# Nanobody changes at a helical site on YtxJ

A proline set within a helix is the most distinctive residue of this site on YtxJ, a bacillithiol system redox-active protein from Bacteroidota. Around it lie hydrophobic side chains, two glutamates and a glutamine. Every structure and outcome here was computed, and none comes from a binding experiment.

Target sequence: MIQINWKELNTEANLPEIIAQSFSGPCLIFKHSTRCSISKTALSRLERTWHQIPQPPTAYYLDLLQNRVASNAVAEQFSVQHESPQVLLIHNGGCSYHASHSQINAADLAEQLQNLLEVKQQLN

Starting nanobody: QVQLVESGGGLVQAGGSLRLACIASGRTSSTKTMAWFRQAPGKEREFVAAIYWSIDFSYYGESVKGRFTISRDNAKNTVYLQMNRLKPEDTAVYFCAALRLYVVRPNLESEVDFWGQGTQVTVSS

Computed backbone of the complex, before any changes:
Amino acid sequence: MIQINWKELNTEANLPEIIAQSFSGPCLIFKHSTRCSISKTALSRLERTWHQIPQPPTAYYLDLLQNRVASNAVAEQFSVQHESPQVLLIHNGGCSYHASHSQINAADLAEQLQNLLEVKQQLN
Amino acid sequence: QVQLVESGGGLVQAGGSLRLACIASGRTSSTKTMAWFRQAPGKEREFVAAIYWSIDFSYYGESVKGRFTISRDNAKNTVYLQMNRLKPEDTAVYFCAALRLYVVRPNLESEVDFWGQGTQVTVSS
């Protein structure tokens, strides 16, 4: 079972690094509530199915119970209304895709990641 | 809205120093990145330095790295550019810029939301 190599998103100060990295390849932010059964289920499903993503993004974990300031900064920076659980796909400094609750799954993420590669080739 | 007013420009001999200031009004939580750009006669506007209001992070263009220092005073809504070891090539109009988002790539001029009117710096040989 391939484990996700989670990096932590604990403070607003982590955002510049994520934004910079997103110009080299897509990044994923996962907003997680550790006391919420829906959020636990979404995390478990994502981890079990991660291997379905051929070129996985750099993944960042945001613990919503401990990091409200960081969560608010993500919503403001990328103009995506906060939800829990939530994934955001960050590419070239912006949010190219987001999903929440039961809509979070690896197959949809894999499709969105493939679309980013195809659009980049056409625009360049 | 954000208004930016630069000051501190002038004439200085090569090797000398100047300190520019940019006073921002309306800065609240609507801007996150402050920057300096410059434009020499007949040239495109060039990135000089950037700093964040809420995070201790700054970065510089290659031509000024090691000689210029950007700093801020949040209580005064002011950003500074300390320019040391000035060269004639530093002669330009210096513009203060404000961005509503974090920006980590230099020369992302298209990401600037607000510009100041500029202040002239002239370095004589």

Numbering runs sequentially along each chain rather than following an antibody scheme. The target residues discussed are E12, A13, L15, P16, I19, A20, F23, S24, A73, E76 and Q77; all others belong to the nanobody. Each candidate was made from, and compared with, the best design so far, called the incumbent.

## 1. I55->L

I55, in CDR2, rested against target A13 and P16. Replacing it with leucine left predicted binding about the same. L55 kept P16 but lost A13, a contact that seemed dispensable with this isomer. The starting design remained the incumbent.

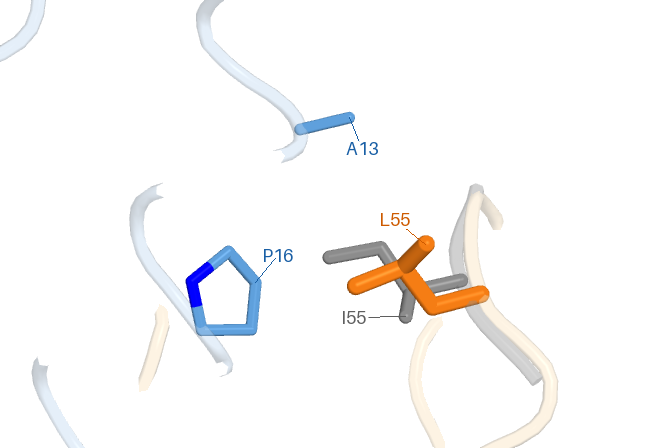
I55->L near A13 and P16, with the old binder laid onto the new pose, the old side chain gray, the new one orange and target residues blue. Throughout, dashed lines are the polar contacts of just the one model drawn; the text follows the consensus of the predictions, so the two can differ.

## 2. L101->Q

In CDR3, L101 lay against target Q77. The glutamine candidate was predicted to bind far worse and was dropped. It could not be placed reliably on the target, but a polar amide may be a poor substitute for leucine's hydrophobic surface, even beside a polar partner.

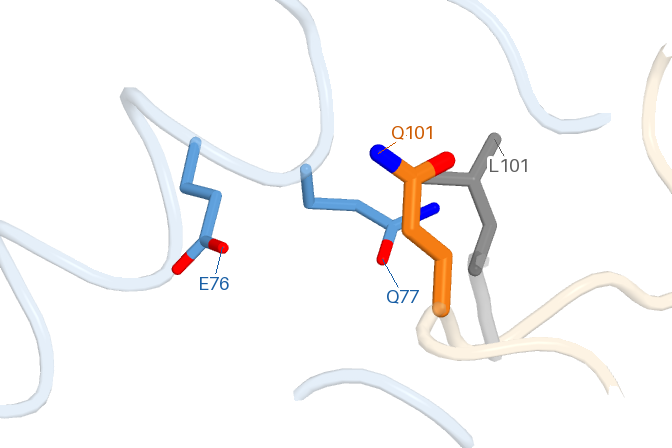
L101->Q with target E76 and Q77.

## 3. R105->Y

R105 of CDR3 leaned on the ring of target F23. Tyrosine made no appreciable difference by the score, and the incumbent stayed. Y105 had no lasting contact with the target, suggesting that the arginine's contact contributed little.

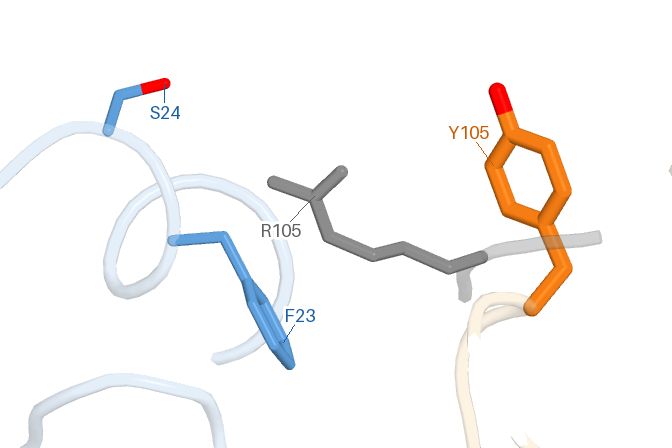
R105->Y with target F23 and S24.

## 4. I55->Y

Here the isoleucine touching target A13 and P16 became tyrosine. The result was a predicted loss, and the change was discarded. The binding arrangement was uncertain; a large ring may have been hard to fit against the short alanine and proline side chains.

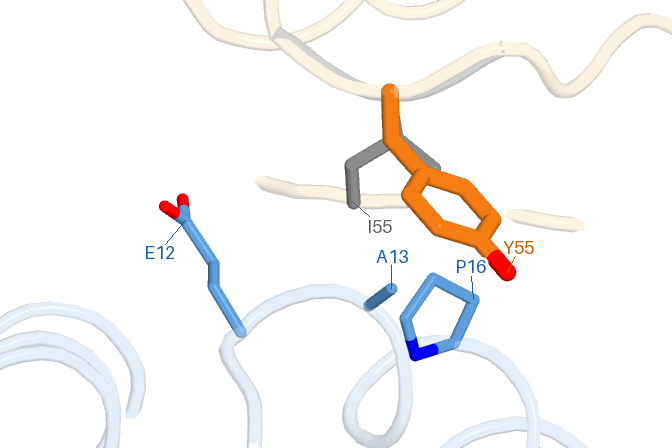
I55->Y near target E12, A13 and P16, with the variant laid onto the earlier design's pose.

## 5. Y52->R

The ring of Y52, in CDR2, met target P16. Arginine was expected to reduce affinity sharply, so tyrosine stayed. No dependable pose emerged. Aromatic faces pair well with proline rings, and a flexible, charged chain probably could not offer the same support.

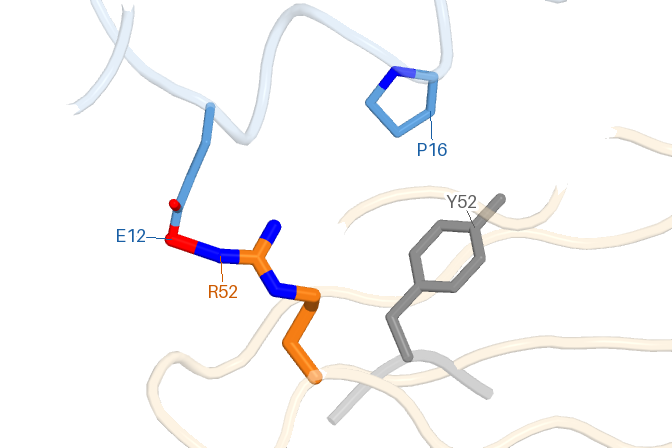
Y52->R with target E12 and P16.

## 6. K32->G

K32, in CDR1, formed a salt bridge with target E76. With glycine there, the candidate was far inferior by the score and was set aside. Its position on the target was unresolved. Losing a positive charge beside an acidic patch was a likely cause, although glycine could also have loosened the loop.

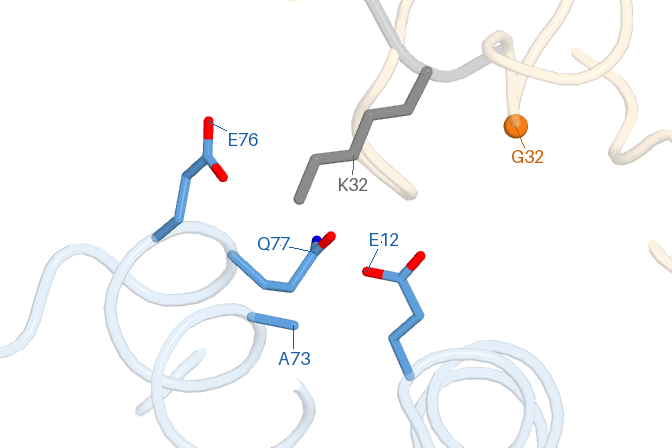
K32->G with target E12, A73, E76 and Q77.

## 7. Y52->K and L101->F

These changes replaced the tyrosine on target P16 and the leucine on Q77. Together they brought a large predicted loss, and neither was kept. The model gave no trustworthy placement. Lysine may have shared arginine's difficulty at position 52, but its effect could not be separated from that of the phenylalanine.

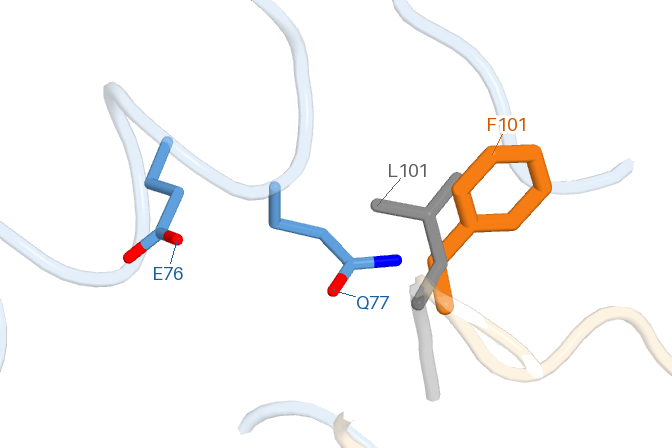
L101->F near target E76 and Q77, with the variant laid onto the earlier design's pose.

## 8. I55->V and Y102->F

I55 touched target A13 and P16. Y102, in CDR3, lay against E12, L15 and P16, hydrogen-bonded to E12, and made a backbone hydrogen bond to Q77. The double change was predicted to bind better and became the incumbent.

V55 retained both contacts. F102 gave up the hydrogen bond to E12, kept the rest and added packing against Q77. A less polar ring may have suited this partly hydrophobic surface, or the smaller valine may have eased the fit; neither change was tried alone.

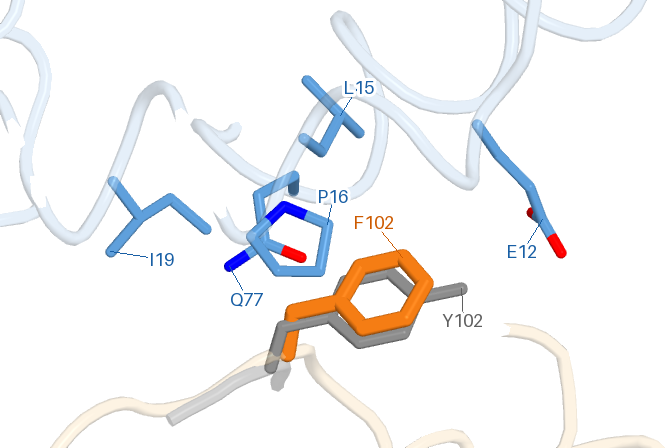
Y102->F with target E12, L15, P16, I19 and Q77.

## 9. P106->G

In the new incumbent, P106 of CDR3 contacted target F23. Glycine produced a predicted gain and was carried forward. G106 made no persistent contact with the target, so the contacts did not explain the result. Releasing proline's backbone constraint may have let the loop settle more comfortably.

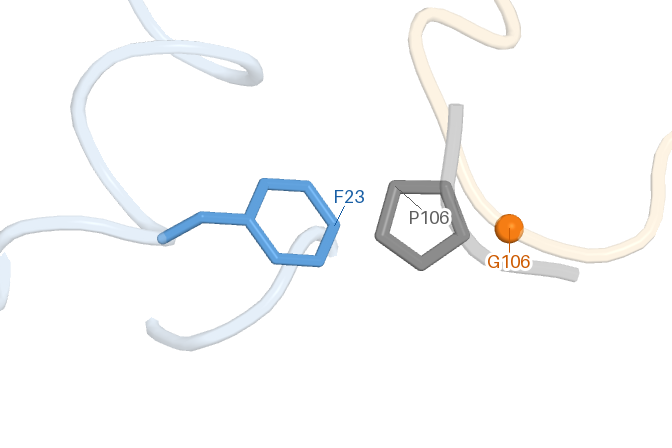
P106->G with target F23.

## 10. K32->R

By now K32 lay against target E12 and formed salt bridges with both E12 and E76. Arginine was expected to enhance affinity, and this candidate took over as incumbent. R32 had the same partners. Its broad guanidinium group may have spanned the two carboxylates with better geometry than lysine's single amino group.

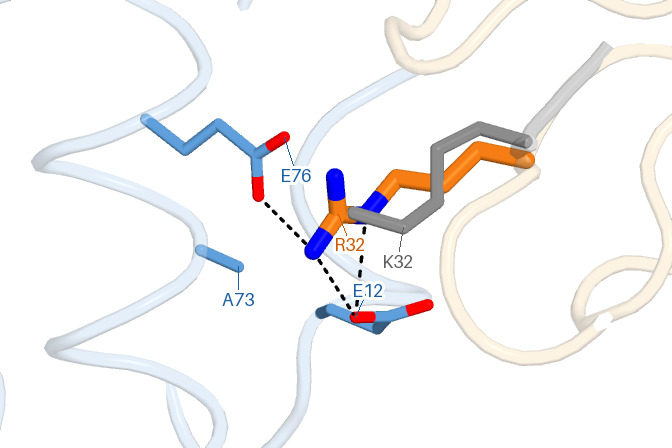
K32->R with target E12, A73 and E76.

## 11. L101->Y

The incumbent's L101 touched both E76 and Q77 of the target. By the score, tyrosine was markedly inferior, and leucine was retained. Y101 reached the same two residues, but neighboring F102 lost its packing against Q77. The larger side chain may have disturbed how the loop sat.

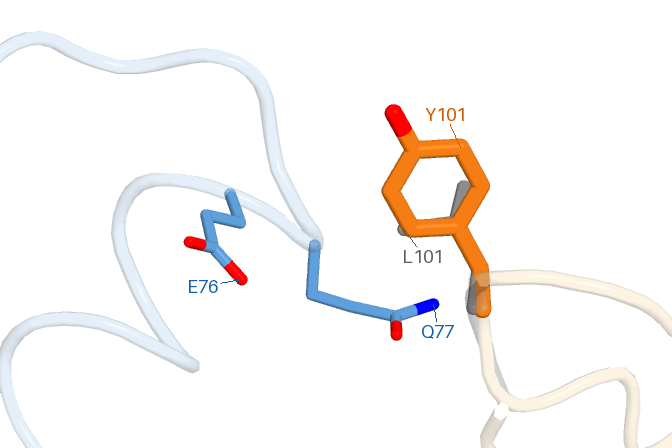
L101->Y with target E76 and Q77.

## 12. F102->L

F102 covered target E12, L15, P16 and Q77, with its backbone hydrogen-bonded to Q77. The leucine candidate was predicted to bind much worse and went no further. Its pose was unreliable. Hydrophobicity alone was apparently insufficient, perhaps because only a broad, flat ring could cover this surface.

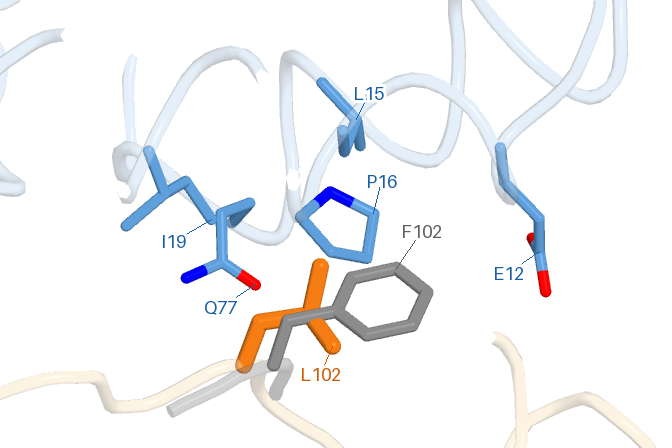
F102->L with target E12, L15, P16, I19 and Q77.

## 13. Y52->H and S54->R

In CDR2, Y52 sat on target P16, while S54 only grazed E12 and A13. Changing both left expected affinity essentially level, and the incumbent stood.

H52 kept a ring against P16, and R54 formed a salt bridge with E12. Elsewhere, F102 lost its packing against Q77 and V104 its contact with F23. These effects may have offset one another, so an extra salt bridge was no guarantee of a predicted gain.

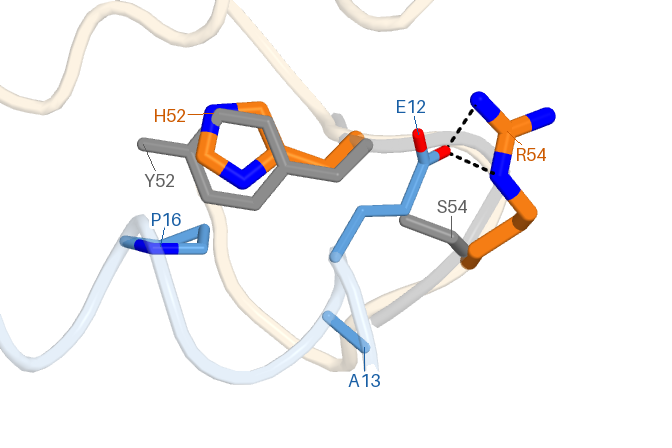
S54->R and Y52->H with target E12, A13 and P16.

## 14. R32->K and R100->W

R32 touched target E12 and formed salt bridges with E12 and E76; R100, in CDR3, also paired with E76. A large predicted loss followed, and both arginines were kept.

K32 bridged only to E12, and W100 found no stable contact, leaving E76 without either positive partner. The reversal of K32->R probably contributed, but the two shares could not be separated.

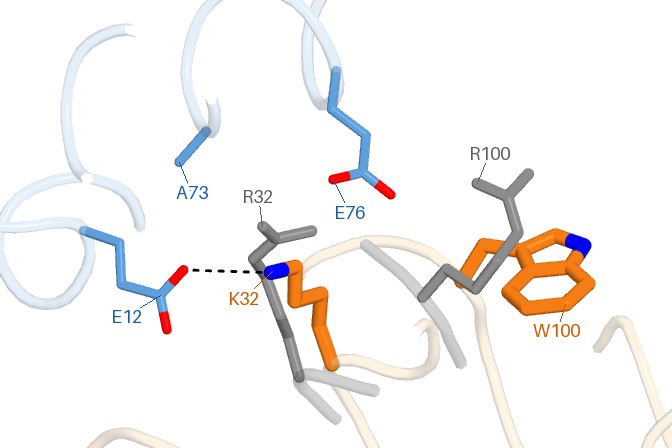
R32->K and R100->W with target E12, A73 and E76.

## 15. R100->S and L101->F

R100 supplied a salt bridge to target E76, and L101 rested on E76 and Q77. This pair of changes was expected to reduce affinity greatly and was not adopted. S100 made no consistent contact, while F101 touched only Q77. Weaker engagement of E76 was again a plausible cause, with either change potentially responsible.

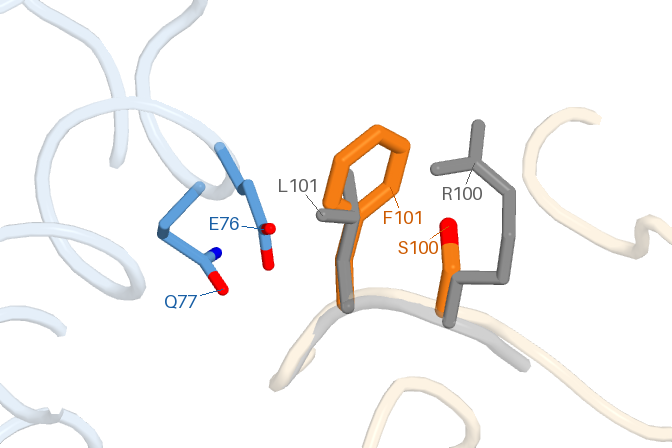
L101->F and R100->S with target E76 and Q77.

## 16. F102->H

Histidine replaced the phenyl ring lying across target E12, L15, P16 and Q77. The candidate proved far inferior by the score, leaving the incumbent in place. No convincing bound arrangement was found. A smaller, polar ring probably matched L15 and P16 poorly, so aromatic character alone seemed insufficient too.

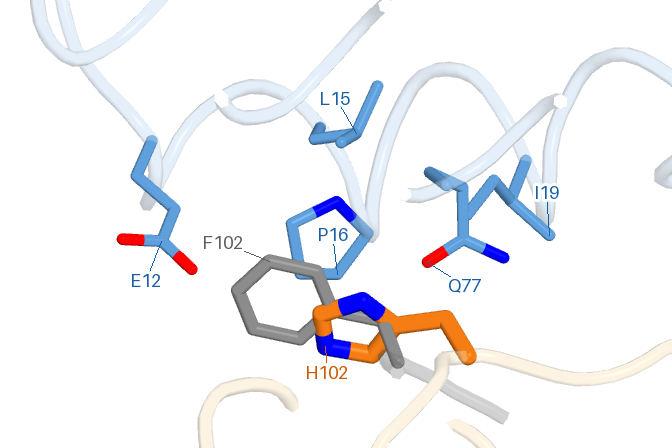
F102->H with target E12, L15, P16, I19 and Q77.

## 17. V55->G and L101->F

V55 contacted target A13 and P16, and L101 contacted E76 and Q77. The candidate was predicted to bind worse and was not kept. G55 merely brushed A13, whereas F101 retained both partners. Lost hydrophobic contact at position 55 could explain this, though the ring at 101 may also have cost something.

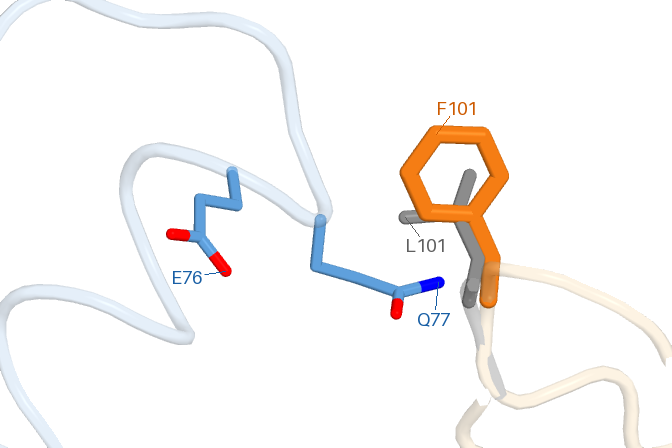
L101->F with target E76 and Q77.

## The final design and what the target wants

The best design overall was candidate 10, carrying K32->R, I55->V, Y102->F and P106->G. It was predicted to bind far better than the starting nanobody, with a confidently modelled interface.

Final nanobody: QVQLVESGGGLVQAGGSLRLACIASGRTSSTRTMAWFRQAPGKEREFVAAIYWSVDFSYYGESVKGRFTISRDNAKNTVYLQMNRLKPEDTAVYFCAALRLFVVRGNLESEVDFWGQGTQVTVSS

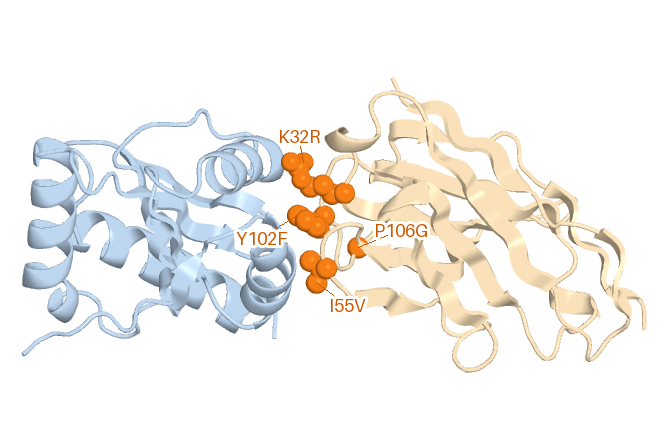
The whole final complex, with the target pale blue, the binder pale orange and side chains that differ from the start as orange spheres.

The predictions favored positive charge facing target E12 and E76. Arginine at 32 reached both and was preferred to lysine, while R100 gave E76 a second partner, although it was never changed alone.

Around target P16, they favored a large aromatic ring at 102, with phenylalanine in the best design, along with tyrosine at 52 and a modest aliphatic side chain at 55. Leucine was the preferred residue at 101, against E76 and Q77. V104, never varied, covered P16, I19, A20 and F23. Near F23, position 105 tolerated tyrosine, and 106 favored glycine over proline.

The predictions argued against glycine at 32, arginine at 52, tyrosine at 55, glutamine or tyrosine at 101, and leucine or histidine at 102. Lysine at 52, glycine at 55, phenylalanine at 101 and replacement of R100 also looked unfavorable, but that evidence came only from paired changes.